# Nanobody substitutions against a Heimdallarchaeum acetyltransferase

The target is ribosomal protein S18-alanine N-acetyltransferase from Heimdallarchaeum.

Target sequence: MIRIREMQTEDIVDVYDLERITFAFPFPELYISLIFFQNPDLCFALEIDVNLSNNNNSYSKIIGFILGGRSSFKSEAHILSIAIHRNFRKKGYGKMILRYFITRVKELGFNSIKLEVRVTNNYAINLYEKMGFKRIRTIRKYYEDRENAYLYRLIL

Starting nanobody, numbered sequentially along the chain: QVQLQESGGGLVQAGGSLRLSCAASGSSFNIEIAGWYRQAPGKQRELVAVINYGTAYYADSVKGRFTISRDNAKNTVYLQMDSLRPEDTAVYYCNAILDDDSGPEYWGQGTQVTVSS

A model of the two together, with the target as the first chain:
Amino acid sequence: MIRIREMQTEDIVDVYDLERITFAFPFPELYISLIFFQNPDLCFALEIDVNLSNNNNSYSKIIGFILGGRSSFKSEAHILSIAIHRNFRKKGYGKMILRYFITRVKELGFNSIKLEVRVTNNYAINLYEKMGFKRIRTIRKYYEDRENAYLYRLIL
Amino acid sequence: QVQLQESGGGLVQAGGSLRLSCAASGSSFNIEIAGWYRQAPGKQRELVAVINYGTAYYADSVKGRFTISRDNAKNTVYLQMDSLRPEDTAVYYCNAILDDDSGPEYWGQGTQVTVSS
Repeated sequence: MIRIREMQTEDIVDVYDLERITFAFPFPELYISLIFFQNPDLCFALEIDVNLSNNNNSYSKIIGFILGGRSSFKSEAHILSIAIHRNFRKKGYGKMILRYFITRVKELGFNSIKLEVRVTNNYAINLYEKMGFKRIRTIRKYYEDRENAYLYRLIL
Repeated sequence: QVQLQESGGGLVQAGGSLRLSCAASGSSFNIEIAGWYRQAPGKQRELVAVINYGTAYYADSVKGRFTISRDNAKNTVYLQMDSLRPEDTAVYYCNAILDDDSGPEYWGQGTQVTVSS
């Protein structure tokens, strides 16, 4: 069973583990902790139930997340990180968690959502544009390896 | 090279208090973000508290009993642990990000806290 829910403190270690294996320059665990404590209503986990073979035990595994933040001056949510575990990609889960985030930030009264994306990440760019995000500008040398980012915004 | 040194662990009876310290050395940069994690035998590590320059945050299991604080002049972070319970028994690790812009997350070696009933 697949479900999306608000992130909890107990998820921080698993979210960091997924962040670390997903990105070349992952957020440190302490920074993820700070994002979560400052924005618990903008951080979400995608989990799947896993049945252990040879018994009736099951547990939930985090296979995706979104970490969101705020700008106090614009009623704007900021997607700081979003990931789906590589073994679960291209199954629509990225669209699913992003749509969930959009719905929740609308409910919270935000006016817009922004994000940055590597100019070379065509898969993510296509997803964001299909979801209605508009390219606003290029941010030069934004990432640690000096790759440019596109700034995208969705008006709600 | 940057080192985080924990101290203040030990054996204490339930209901007692301990104060952990975590001093950063080997850099002229200040602690930007610091935290305390704990790990009981056979369990995944768990966050206890995190502090930036202005604000402290706590796991629900320790709210109201533990206080994280910092002393910038000593580049040191503290965890005051009051009303200790046997369930608080673990190795406690501090970690920190320094304000040096290149910032890996640094980890201490850990200090044992044992709470007897």

All structures and binding effects described here are computed rather than measured.

## Trial 1

Is I33L a gain-of-affinity substitution? The binder's I33, in CDR1, rests against target L30 and L34.

Result: No, predicted affinity is about the same, and the parent sequence stays. Leucine keeps both contacts and adds target Y31, while two contacts elsewhere disappear. Either hydrophobic side chain seems to suit this patch.

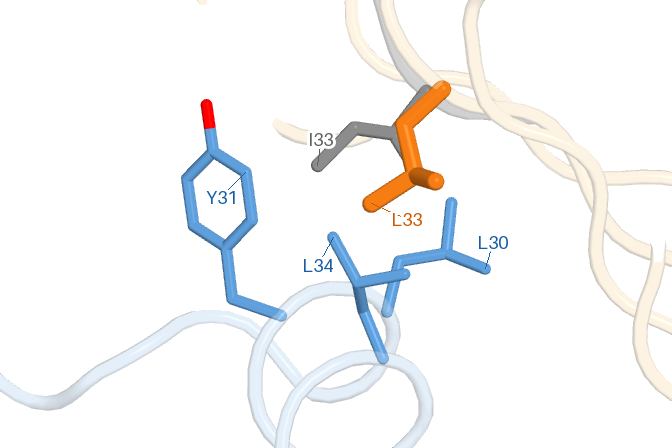
I33L beside target L30, Y31 and L34, with the old side chain gray, the new one orange and target residues blue. The close-ups each come from a single predicted structure, whose polar contacts are dashed; the description keeps to bonds found in a majority of the models.

## Trial 2

If I introduce N95Y+E105S, does binding go down? In the binder's CDR3, N95 touches target L30, while E105 lies against P28, E29 and L30, hydrogen-bonding to the backbone of the latter two.

Result: Yes, predicted binding drops sharply. Tyrosine contacts target E29 and L30, serine only grazes P28, and binder Y37 loses its hydrogen bond to target S33. The ring may crowd the interface, though either substitution could be responsible.

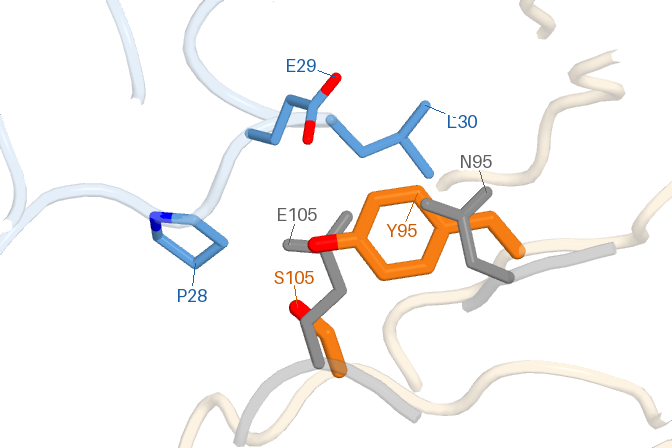
N95Y+E105S near target P28, E29 and L30.

## Trial 3

Could Y57K+E105D give the binder a tighter hold? Its CDR2 residue Y57 covers target L34, F37 and Q38, and E105 bonds to the target backbone.

Result: No, the predicted hold is much looser. The binder cannot be placed reliably, so its new contacts are unknown. Trading an aromatic ring for a charge beside hydrophobic residues is a plausible cause.

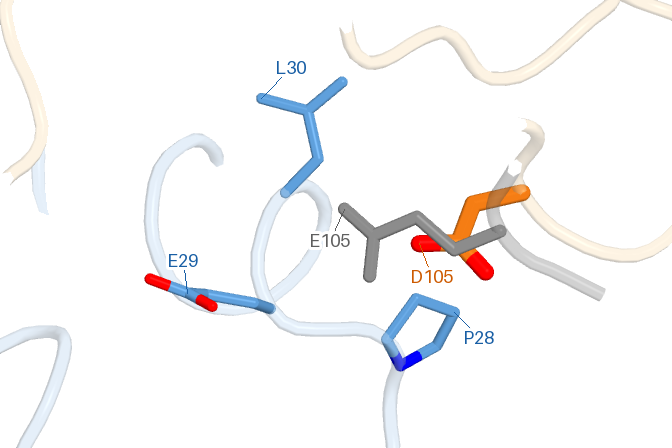
E105D with target P28, E29 and L30.

## Trial 4

Does A59P make the binder–target association less stable? The binder's A59, in CDR2, only brushes target T9 and F37.

Result: No, the modelled association becomes more stable, and A59P joins the parent sequence. Proline settles against target T9. Its ring probably adds contact surface and may stiffen the local backbone.

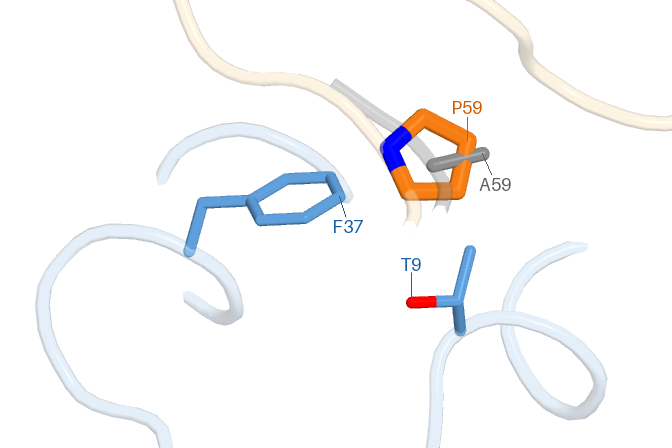
A59P beside target T9 and F37.

## Trial 5

Is N52G+E105G a gain-of-affinity pair? The binder's N52, in CDR2, touches target L34, while E105 hydrogen-bonds to the backbone of target E29 and L30.

Result: Yes, predicted affinity improves, and both substitutions are carried forward. G52 only skims L34, G105 makes no lasting contact, and binder Y37 loses its bond to target S33. However, binder I33, Y37 and Y53 gain packing against target Y31, L30 and L34, respectively. Removing the polar side chains may let these neighbours sit closer, outweighing the lost hydrogen bonds.

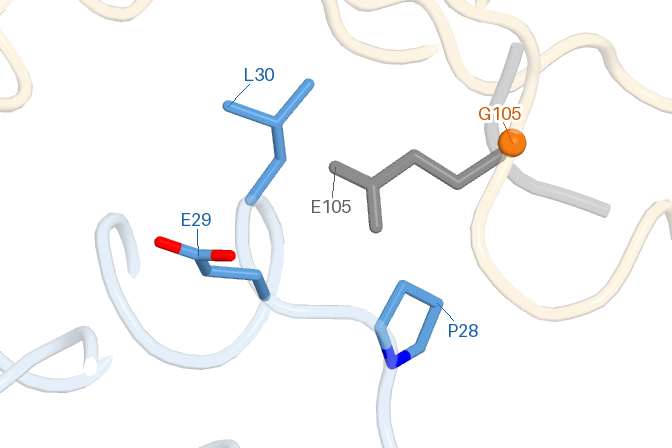
E105G near target P28, E29 and L30.

## Trial 6

If I introduce A34S+G35Y, does binding go down? Both binder residues lie in CDR1, in marginal contact with target L30.

Result: Yes, computed binding falls steeply, and no dependable binding arrangement emerges. There may be no room for tyrosine at position 35, although A34S could contribute.

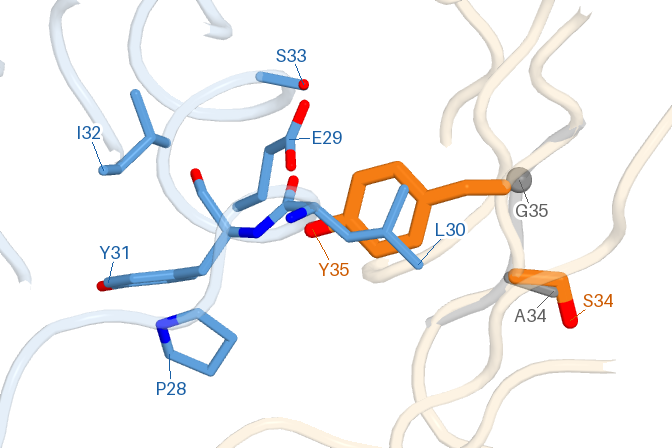
A34S+G35Y laid onto the parent sequence's pose, with target P28 through S33.

## Trial 7

Could N95V give the binder a tighter hold? Its N95 sits against target L30.

Result: No, the predicted hold stays similar, and valine is not kept. It still touches L30, while nearby contacts are both gained and lost. A compact side chain apparently fits here without needing to be polar.

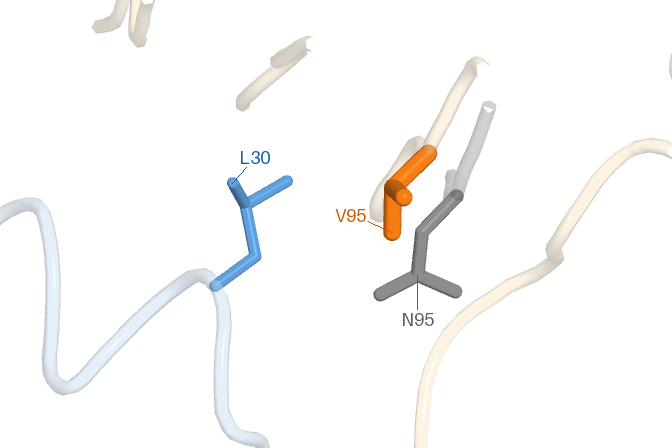
N95V beside target L30.

## Trial 8

Does N95S+G103S make the association less stable? In the binder's CDR3, N95 contacts target L30 and G103 grazes P28.

Result: No, predicted stability rises, and both substitutions enter the parent sequence. S95 only brushes L30, and S103 has no consistent target contact. Binder Y37 exchanges its hydrogen bond to target E29 for one to S33, binder L47 meets S33, and binder V50 shifts from target F37 to L30. A smaller residue 95 may ease the fit, but N95V causes similar shifts without benefit, so contacts do not fully explain the gain.

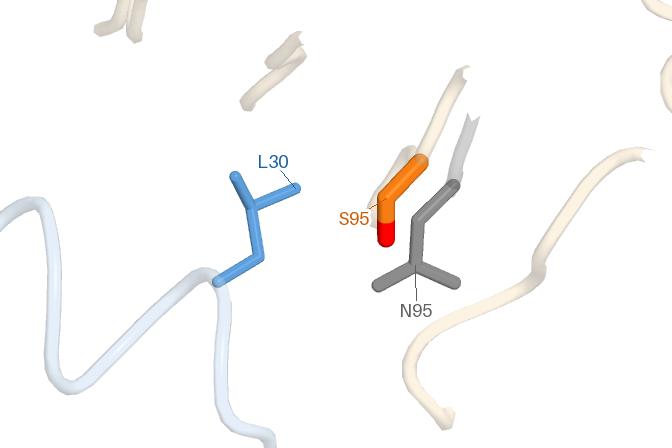
N95S beside target L30.

## Trial 9

Is Y53H+Y58R a gain-of-affinity pair? In the binder's CDR2, Y53 leans on target L34 and Y58 lightly touches F37.

Result: No, it greatly reduces predicted affinity. Histidine finds no stable contact, while arginine still only grazes F37. Uncovering hydrophobic L34 may be costly, as may the added charge.

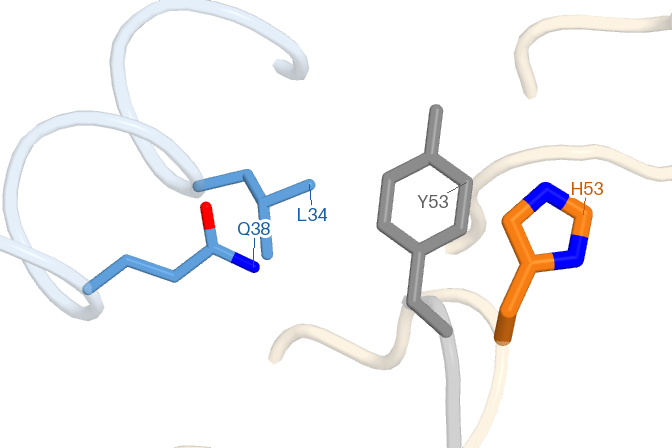
Y53H with target L34 and Q38.

## Trial 10

If I introduce I33V+P59Y, does binding go down? Binder I33 contacts target L30 and L34, and P59 now rests on target F37.

Result: Yes, predicted binding drops heavily. Valine retains both leucine contacts, while tyrosine turns from F37 to target T9 and E10, hydrogen-bonding to E10. These additions may not repay the loss of proline's fit or isoleucine's extra bulk.

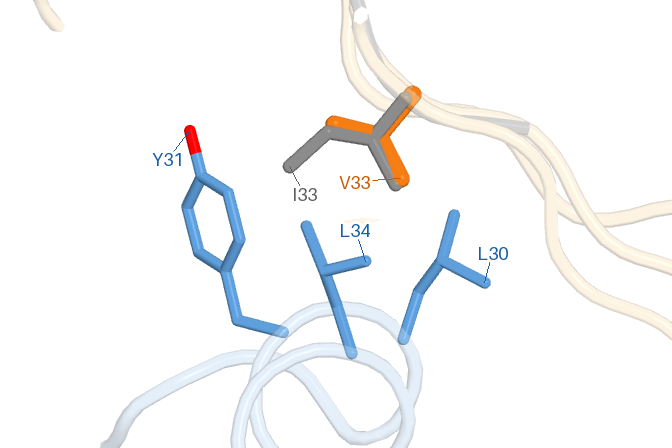
I33V near target L30, Y31 and L34.

## Trial 11

Could Y53F+I97L tighten the binder's hold? Its Y53 touches target L34, and I97, in CDR3, spans target P28, L30 and Y31.

Result: No, the modelled hold is looser. Phenylalanine preserves the L34 contact, and leucine keeps P28 and L30 but loses Y31. Isoleucine's branching may fit better, though the missing tyrosine hydroxyl could also matter.

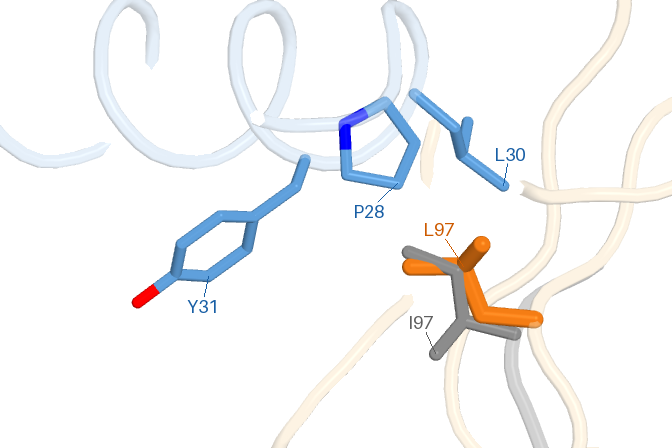
I97L with target P28, L30 and Y31.

## Trial 12

Does G35D+Y57G make the association less stable? Binder G35 skims target L30, while Y57 lies across target L34, F37 and Q38.

Result: Yes, the predicted association is far less stable, with no trustworthy model of the complex. Aspartate likely pushes a charge toward hydrophobic L30, while glycine removes a broad aromatic contact. Either could explain the loss.

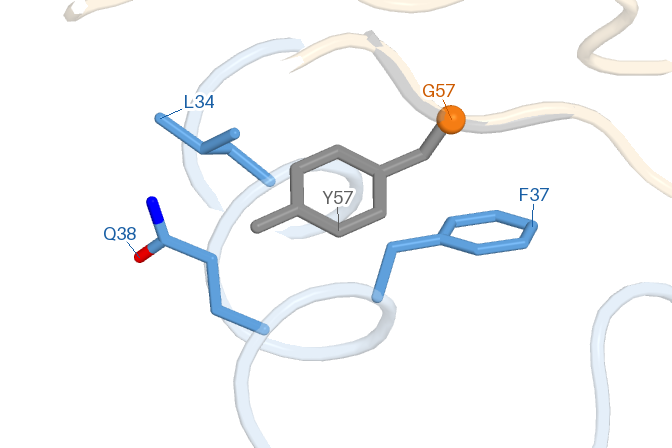
Y57G laid onto the parent sequence's pose, with target L34, F37 and Q38.

## Trial 13

Is P59M a gain-of-affinity substitution? The binder's P59 sits against target F37.

Result: No, it reduces predicted affinity. Methionine scarcely reaches F37. Hydrophobicity alone seems insufficient here, suggesting that proline's compact, rigid shape matters.

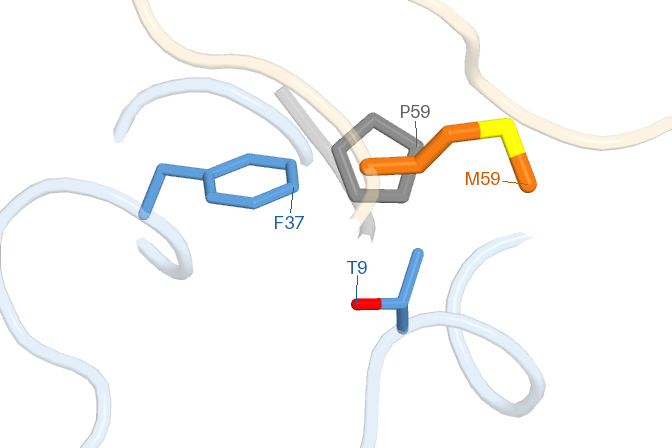
P59M beside target T9 and F37.

## Trial 14

If I introduce G35R+A96M, does binding go down? The binder's G35 and its CDR3 residue A96 both lightly touch target L30.

Result: Yes, expected binding drops greatly, and the binder's placement becomes uncertain. One or both long side chains probably overfill the space near L30 or disturb the nanobody's own packing.

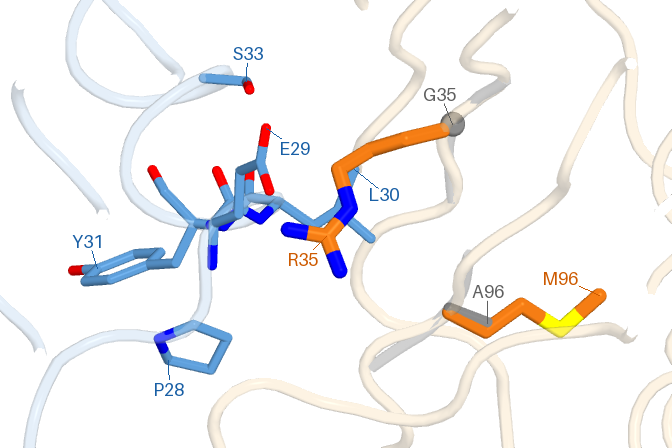
G35R+A96M laid onto the parent sequence's pose, with target P28, E29, L30, Y31 and S33.

## Trial 15

Could P59V+S95L give the binder a tighter hold? Its P59 contacts target F37, and S95 just brushes target L30.

Result: No, the predicted hold is much looser. Valine meets target T9, and leucine presses on L30. Binder Y37 and L47 lose contact with target S33, and Y37 its packing against L30, although earlier contacts with target E29 and F37 return. Leucine may wedge the surfaces apart, and losing proline may add to the cost.

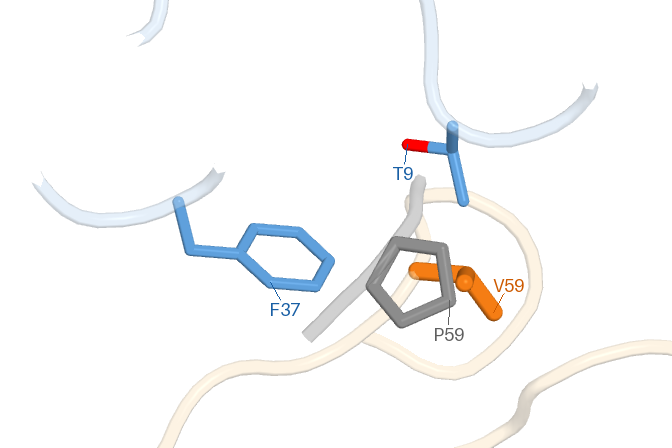
P59V near target T9 and F37.

## Trial 16

Does G35S+Y53N make the association less stable? Binder G35 grazes target L30, and Y53 rests on target L34.

Result: Yes, computed stability falls greatly. Serine sits against L30, while asparagine leaves L34 and only skims target Q38. Neighbouring contacts rearrange, and binder Y37 and L47 both release target S33. Even serine may be too large at position 35, although the lost ring at 53 is an equally plausible cause.

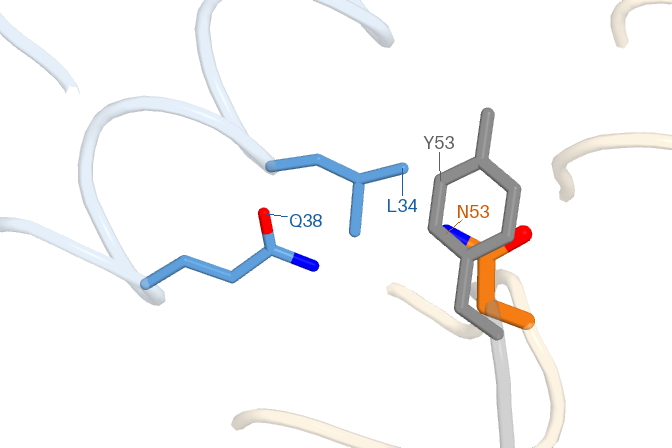
Y53N with target L34 and Q38.

## What does this target want from a binder?

The best design carries N52G+A59P+N95S+G103S+E105G and is predicted to bind far better than the starting nanobody, with a confidently modelled interface.

Final sequence: QVQLQESGGGLVQAGGSLRLSCAASGSSFNIEIAGWYRQAPGKQRELVAVIGYGTAYYPDSVKGRFTISRDNAKNTVYLQMDSLRPEDTAVYYCSAILDDDSSPGYWGQGTQVTVSS

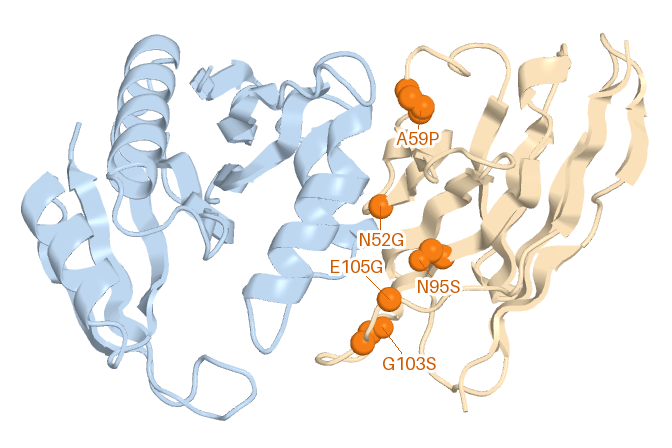
The final complex, with the target pale blue, the binder pale orange and the substituted side chains as orange spheres.

The predictions favor hydrophobic coverage of the target helix bearing L30, L34 and F37. Binder I33, V50 and I97 supply branched side chains around L30, Y53 and Y57 lay aromatic rings on L34, and L47, Y57 and P59 cover F37. Proline does best among the residues tried at 59.

The binder's framework adds polar contacts, though no trial substitutes these residues. Y37 hydrogen-bonds to target S33 and the L30 backbone, Q44 bonds to target D14, and R45 forms a salt bridge with target E29.

The predictions also favor leaving room, with glycine at binder positions 35, 52 and 105 and serine at 95. They disfavor any side chain tried at 35, bulky residues at 95, and small or polar replacements for Y53 and Y57. These preferences come mostly from paired substitutions, so each position's share remains uncertain.